# Designing a minibinder against the N-acetyltransferase ArsN2

This site asks a binder to cover a patch of leucine and valine side chains while accommodating the charged groups around it. Burying hydrocarbon is favorable, but stripping water from a carboxylate, a lysine or an exposed backbone carbonyl is costly unless the binder supplies a partner.

The target is the arsenic resistance N-acetyltransferase ArsN2 from an unclassified Pseudoxanthomonas: MTTIRFATEDDLPHLLALLKQSSLPTEDLVDADVAFLVADSDGTMAGVIGLQSFGTDALLRSLAVAADHRGQGLARRLVAELEAAARRRGIDTVYLLTQTAERFFLLQGFEALPRHEAPATLQASAEFRSLCPASAVCMRKRLTRSVA

The starting design is a 70-residue minibinder: MSASDFRLVRDGDNVSVFYRDFVVRLRKEGEFYKAELYEKGVYKMSMRKKIKNRYKLGFLADYLIYKYLQ

Predicted starting complex, target first:
Amino acid sequence: MTTIRFATEDDLPHLLALLKQSSLPTEDLVDADVAFLVADSDGTMAGVIGLQSFGTDALLRSLAVAADHRGQGLARRLVAELEAAARRRGIDTVYLLTQTAERFFLLQGFEALPRHEAPATLQASAEFRSLCPASAVCMRKRLTRSVA
Amino acid sequence: MSASDFRLVRDGDNVSVFYRDFVVRLRKEGEFYKAELYEKGVYKMSMRKKIKNRYKLGFLADYLIYKYLQ
Repeated sequence: MTTIRFATEDDLPHLLALLKQSSLPTEDLVDADVAFLVADSDGTMAGVIGLQSFGTDALLRSLAVAADHRGQGLARRLVAELEAAARRRGIDTVYLLTQTAERFFLLQGFEALPRHEAPATLQASAEFRSLCPASAVCMRKRLTRSVA
Repeated sequence: MSASDFRLVRDGDNVSVFYRDFVVRLRKEGEFYKAELYEKGVYKMSMRKKIKNRYKLGFLADYLIYKYLQ
């Protein structure tokens, strides 16, 4: 059984290992305001995703699924839980940069946009400035607010 | 990289991080932490950083190792 929960300090070794194994950046995490969700599969870390807040905007980053847990819809579940967490934190729009997963994120309701159209606060981030190649596609999803 | 490679040990306000041949000793000094990097027992470098949340100490150690390996 796999559950998705917020990371604790005790998760940090496994979380860092998974990010490094997935060639995802970790060097800015000491300064970045990132809330991590982890997928816990019977005591094994099967996946991770990060929500980096910039006021009412946020960056989806650090999405990784362990190799032996791929193909089971876990990335989709992690994105859904990140969106729920973002709504609870008052986030209006989630952005991301991706080189290889544009189609996956399109299926999650994200849309591509020119990188320069992202908010200035995100453009100043380490991810936008240096950590992700200029060739990465920028995508966003506006989170729906209930009118009821 | 194995998750068992990266280990964090607490001693009150202080923390030690073990990663392969590296040890990062994190000592609280007021609002700052002094992080000292050792490789195979030999001092290599240090930095000080204001850390408000202990959750960040593992990331500070990782950052110092990253900087050393640049």

All structures and outcomes here are computed, and none has been confirmed by experiment.

At the start, the binder's helix sets F59 against target L12, L16, L29, V30 and F36. On the same helix, K56 hydrogen-bonds to the target backbone and D62 pairs with target K20. F6, on the first strand, covers target P13 and L16.

Each design mutates the reference, meaning the best design so far, and only an improvement is carried forward. Residues belong to the binder unless labelled as the target's.

## 1. F59I and Y66L

Against the reference, the F59I/Y66L variant loses heavily on predicted affinity. In the reference helix, F59 fills the hydrophobic patch and Y66 rests on target E27; the variant has no reliable placement. Isoleucine branches close to the backbone and may fit the patch poorly, though Y66L could also be responsible.

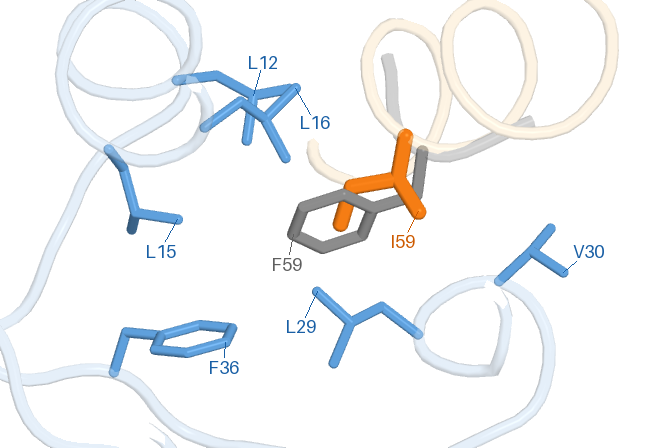
F59I beside target L12, L16, L29 and V30, with the old side chain gray, the new one orange and target residues blue. Only one of the repeated predictions is pictured each time, with dashes for its possible hydrogen bonds; some don't hold up in repeat predictions, and the text doesn't count them.

## 2. F6G and K49Y

According to the prediction, the F6G/K49Y variant binds far worse than the reference. No dependable complex emerges. Glycine removes the ring that covers target P13 and L16, and probably loosens the first strand. On the fifth strand, tyrosine cannot reproduce the salt bridge from K49 to target D31.

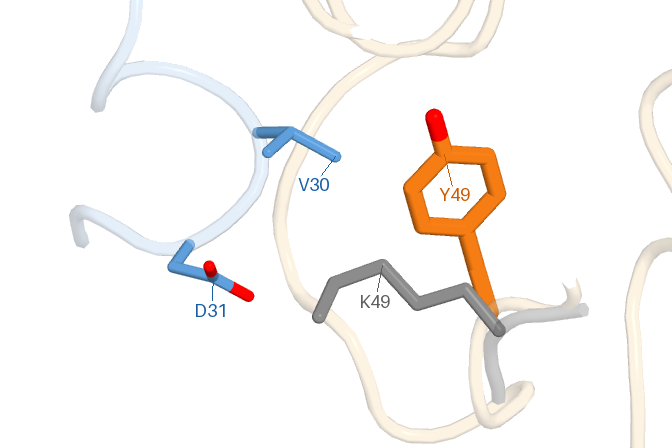
K49Y near target V30 and D31, with the variant overlaid on the reference pose.

## 3. A3P, K56A, D62A and Y63D

With A3P, K56A, D62A and Y63D, the binder is expected to hold the target much more loosely. Its position becomes uncertain. The alanines remove the bonds from K56 to the backbone of target L29 and A32, and from D62 to target K20 and T26. Y63D puts an acid where tyrosine meets target E27, inviting repulsion, while proline constrains the loop beside target H14. Any of these could contribute.

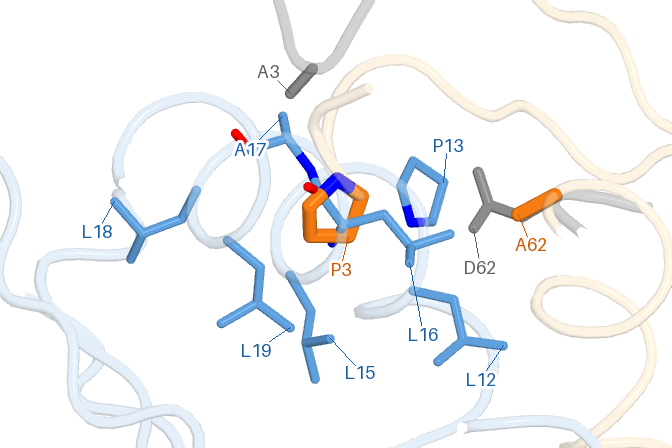
A3P and D62A overlaid on the reference pose, near target P13, L16 and A17.

## 4. S2E and K49R

S2E with K49R is a probable improvement in computed binding. R49 keeps the salt bridge to target D31 but gives up lysine's packing on target V30. In the N-terminal loop, E2 grazes target A17 and Q21, where serine has no lasting contact.

Elsewhere, M1 gains target L16, F59 gains target L15, and K56 adds a hydrogen bond to the backbone of target V30. The benefit may come from a better seating of the whole interface. Both mutations enter the reference.

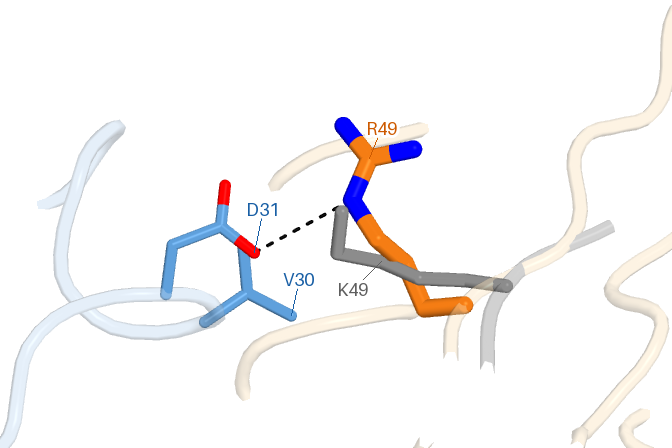
K49R beside target V30 and D31.

## 5. R49Y, I51Q, R54E and F59Y

Against the reference, the R49Y/I51Q/R54E/F59Y variant roughly ties on modelled affinity. Y49 exchanges the salt bridge to target D31 for a hydrogen bond and leans on target V30. Loop residue Q51 bonds to that valine's backbone, whereas isoleucine only brushes the residue. Position 54 stays marginal to target E9.

Y59 keeps most of the patch but loses target L15 and F36, and Y55 and K56 also shed contacts. Gains and losses plausibly cancel, and the reference is unchanged.

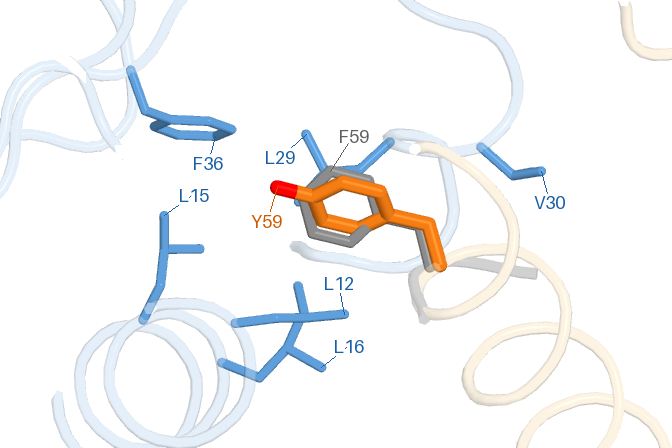
F59Y among target L12, L15, L16, L29, V30 and F36.

## 6. I51V and R54K

The prediction has the I51V/R54K variant binding worse than the reference. The shorter V51 loses isoleucine's faint contact with target V30, while K54, like arginine, only skims target E9. Such small contact changes do not readily explain the decline.

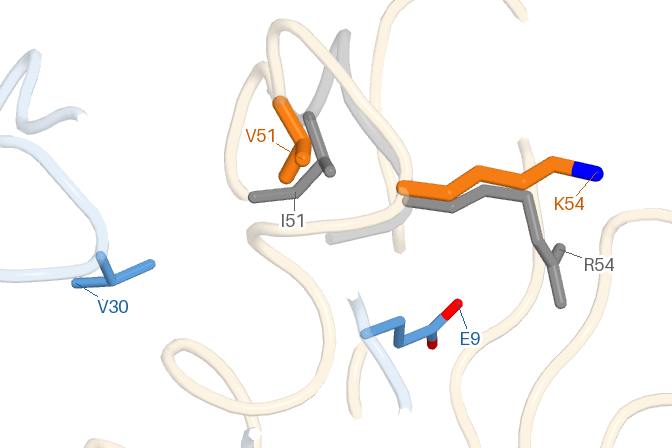
R54K and I51V with target E9 and V30.

## 7. A3S, F6W, Y55F and Y66N

With A3S, F6W, Y55F and Y66N, predicted binding is far looser. The variant finds no convincing pose. In the reference, A3 and F6 flank target P13, Y55 spreads from the helix over target A7, T8, E9, L12 and F36, and Y66 meets target E27. Tryptophan may be too bulky, or the missing hydroxyl at 55 may matter, but the four effects cannot be separated.

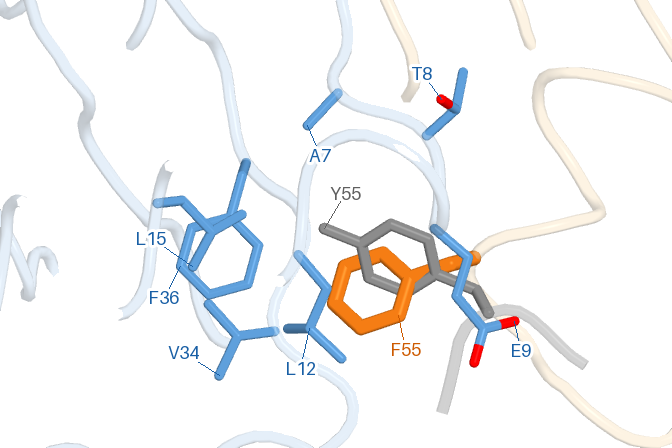
Y55F near target A7, T8, E9, L12 and F36.

## 8. L8V, G58K, F59I and L60E

Together, L8V, G58K, F59I and L60E are a probable severe impairment in computed binding. No trustworthy pose results. G58 lies just within reach of target L12 and L16, so lysine may force bulk and charge against them. L60E likewise puts a charge where leucine covers target V30. Valine shortens the side chain facing target P13, and isoleucine again replaces the central ring.

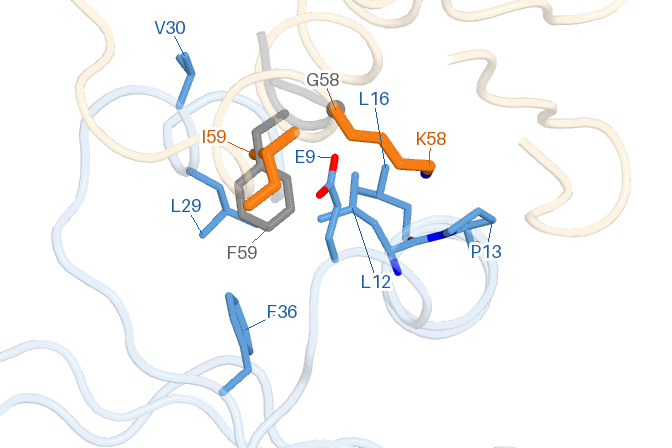
F59I and G58K overlaid on the reference pose, near target L12, L16, L29 and V30.

## 9. L8A and Y66A

Against the reference, the L8A/Y66A variant loses by a wide margin on predicted affinity. A8 hardly reaches target P13, which leucine covers, and A66 loses target E27. M1 also comes off target L16, A17 and K20. New contacts from F6 to target K20 and R54 to target E9 apparently fail to replace the lost packing.

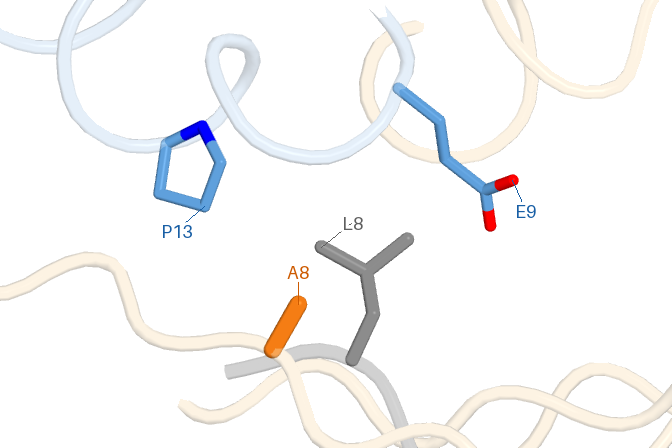
L8A beside target E9 and P13.

## 10. K56A and L60F

According to the prediction, the K56A/L60F variant binds much worse than the reference. It also docks differently. A56 sits on target A35, lacking lysine's bonds to the backbone of target V30 and A32, and F60 loses leucine's hold on target V30. The original pair may help fix the helix in register, since lysine's bonds to backbone carbonyls depend on precise placement.

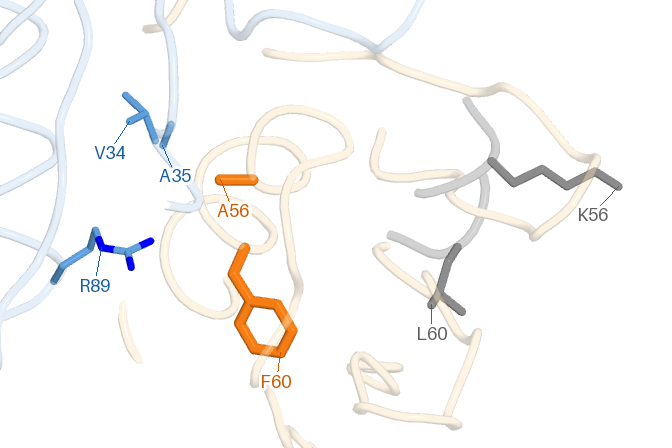
K56A and L60F near target V34, A35 and R89, with the reference binder overlaid on the variant's pose.

## 11. Y55M, F59L, Y63R and Y66E

With Y55M, F59L, Y63R and Y66E, the binder is expected to grip the target far more tightly. All four replace aromatic residues on the helix. M55 keeps only target A7 and L12 from tyrosine's broad footprint. L59 retains target L12, L16, L29 and V30 while releasing target L15 and F36.

R63 lies against target E27 and V30 as tyrosine does, but brings a positive charge near the acid. E66 leaves target E27 for a salt bridge with target K20. Better charge matching around a compact aliphatic center is a plausible explanation, though no single mutation can be credited. All four are carried into the reference.

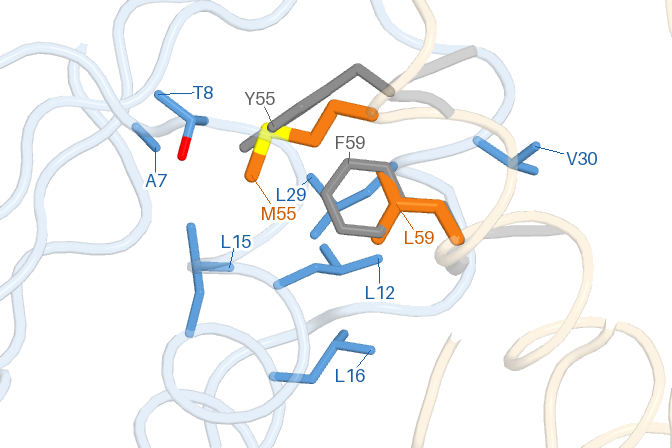
F59L and Y55M against target A7, L12, L16, L29 and V30.

## 12. L8F and M55Y

L8F with M55Y is a probable large setback for modelled binding. F8 gives up leucine's packing on target P13 and merely grazes target E9 and L12. The restored Y55 rests on target T8 instead of methionine's partners, target A7 and L12. M1 and F6 both lose target L16, suggesting that the added bulk disturbs neighboring contacts.

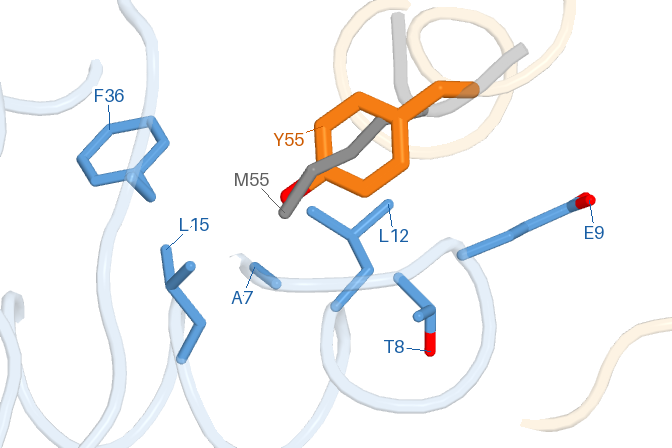
M55Y near target A7, T8, E9 and L12.

## 13. M1L, L8I, L59I and D62S

Against the reference, the M1L/L8I/L59I/D62S variant falls far behind on predicted affinity. It cannot be placed with confidence. Serine removes the charge that pairs D62 with target K20, and M1L alters a side chain lying on target L16 and K20. The isoleucines preserve size but change the shape offered to target P13 and the central patch. Every design with I59 so far lacks a reliable pose, although always alongside other mutations.

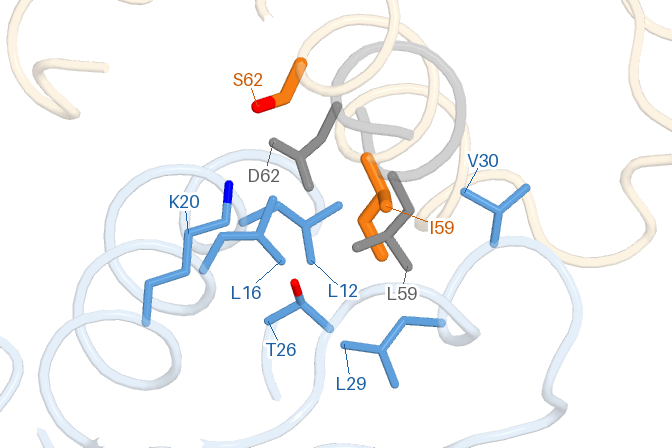
L59I and D62S with target L12, L16, K20, T26, L29 and V30.

## 14. F6M and V15T

The prediction has the F6M/V15T variant binding far worse than the reference. M6 still touches target P13 and L16, and position 15, on the second strand, has no lasting target contact in either form. M1, however, loses target L16, K20 and Q21. The F6 ring may support the N-terminal loop, or threonine may unsettle the binder's sheet.

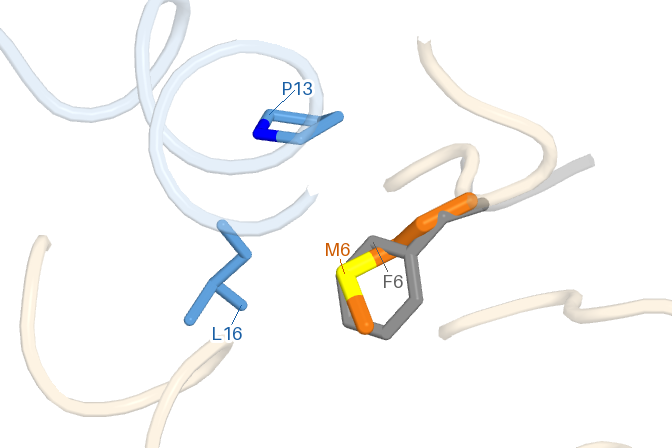
F6M against target P13 and L16.

## 15. A3E and R10K

With A3E and R10K, computed binding is much looser. On the first strand, K10 keeps arginine's salt bridge to target E9 and adds one to target D10. E3, though, loses alanine's fit against target P13 and H14, and M1 again lets go of target L16, K20 and Q21. An extra ion pair seems a poor exchange for a seated N-terminal loop.

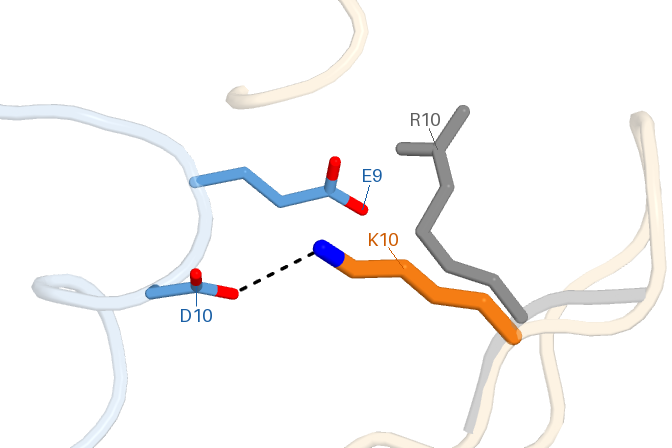
R10K beside target E9 and D10.

## 16. L8R and L59Q

L8R with L59Q is a probable major impairment in predicted binding. The complex has no well-defined arrangement. Both mutations put polar groups where leucine meets hydrocarbon, at target P13 for position 8 and the central patch for position 59. These groups would probably shed water without finding replacement hydrogen bonds.

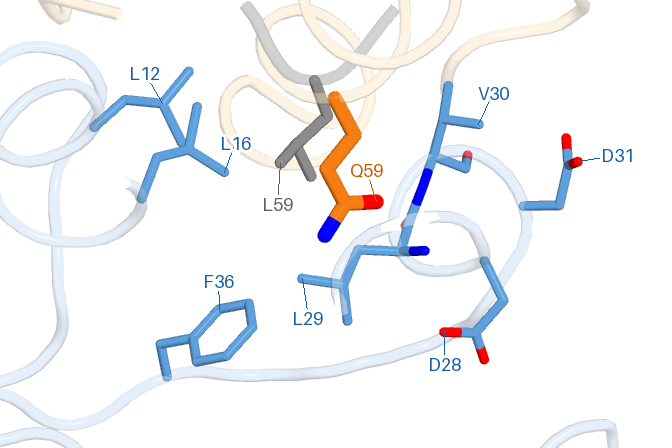
L59Q overlaid on the reference pose, among target L12, L16, L29, V30 and F36.

## 17. M1W and L60H

Against the reference, the M1W/L60H variant loses on modelled affinity. W1 keeps methionine's contacts and adds target P13 and A17. H60 scarcely reaches target V30, which leucine covers, although R49 now touches that valine. Losing the leucine may outweigh the added packing, or tryptophan may carry a cost of its own.

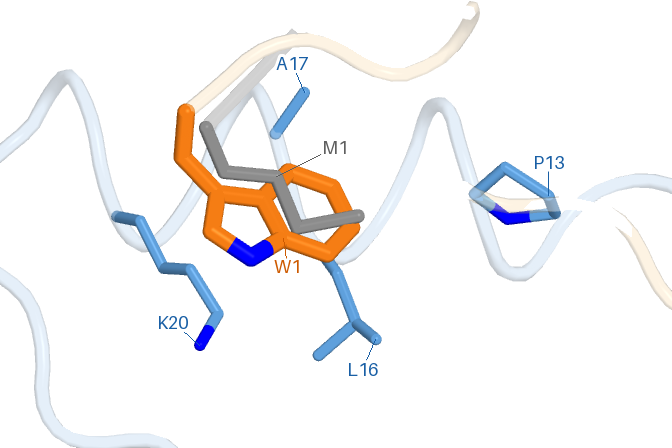
M1W against target P13, L16, A17 and K20.

## 18. L8E and R54P

According to the prediction, the L8E/R54P variant binds less well than the reference. E8 loses leucine's contact with target P13. P54 stays as marginal to target E9 as arginine, while neighboring M55 gains target T8 and E9. Uncovering the target's proline is a likely cost, and P54 may also alter the binder's helix.

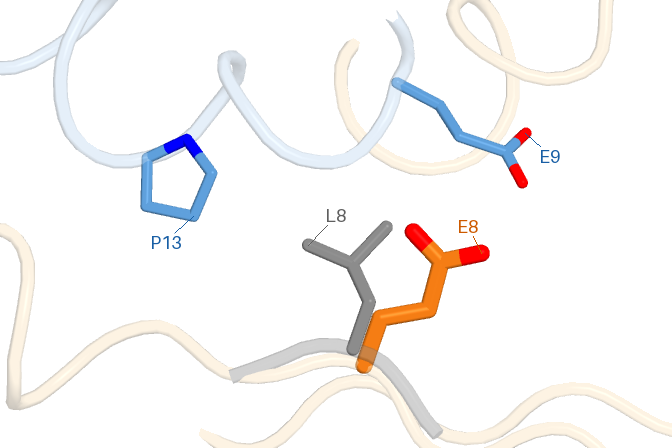
L8E near target E9 and P13.

## 19. D62L and R63Y

With D62L and R63Y, the binder is expected to hold the target more loosely. L62 keeps contact with target L16 but forfeits the salt bridge to target K20. Y63 keeps target V30 but loses target E27, and the backbone hydrogen bond between M1 and target Q21 disappears. The result fits a preference for complementary charges along this part of the helix.

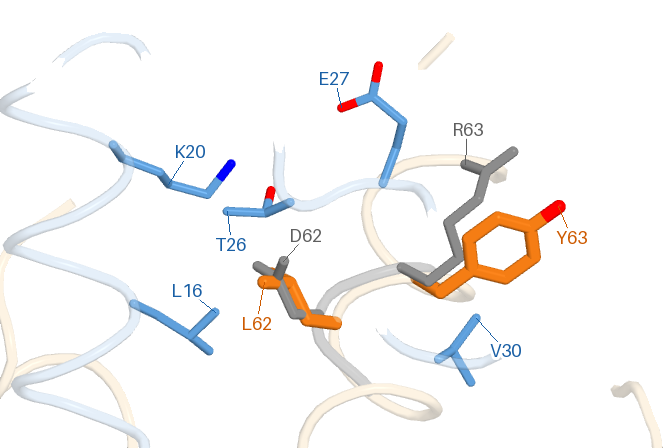
D62L and R63Y with target L16, K20, T26, E27 and V30.

## What the target wants from a binder

The best design overall is design 11, which carries S2E, K49R, Y55M, F59L, Y63R and Y66E. Its interface is modelled with confidence, and it is predicted to bind far better than the start.

Final sequence: MEASDFRLVRDGDNVSVFYRDFVVRLRKEGEFYKAELYEKGVYKMSMRRKIKNRMKLGLLADRLIEKYLQ

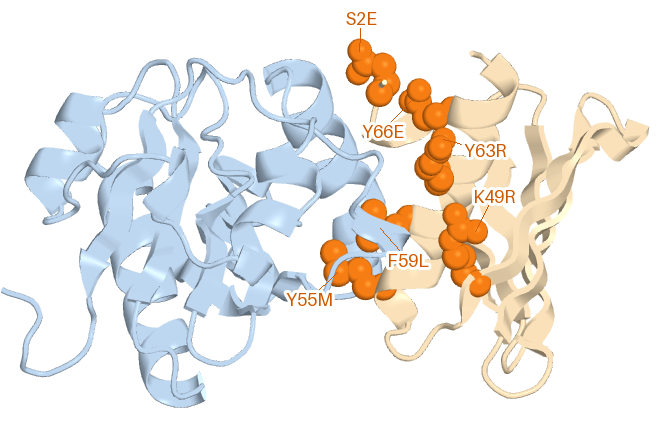
The final complex, with the target pale blue, the binder pale orange and side chains that differ from the start as orange spheres.

Every design changes several residues, so preferences at single positions are inferences. The predictions favor a hydrophobic center, with L59 on target L12, L16, L29 and V30, flanked by M55 on target A7 and L12 and by L60 on target V30. Phenylalanine and tyrosine also appear to fit at 59. Alongside, F6, L8 and a small A3 cover target P13, while M1 lies on target L16 and K20. Loss of M1 contacts accompanies several large declines.

Around this center, the predictions favor matched polar partners: R10 for target E9, R49 for target D31, D62 and E66 for target K20, R63 beside target E27, and K56 for the backbone of target L29, V30 and A32.

They disfavor designs that put isoleucine or glutamine at 59, replace F6, L8 or L60, cut K56 back to alanine, or remove the acid at 62. Extra bulk or an added salt bridge brings no predicted gain in the designs that also give up this hydrophobic packing.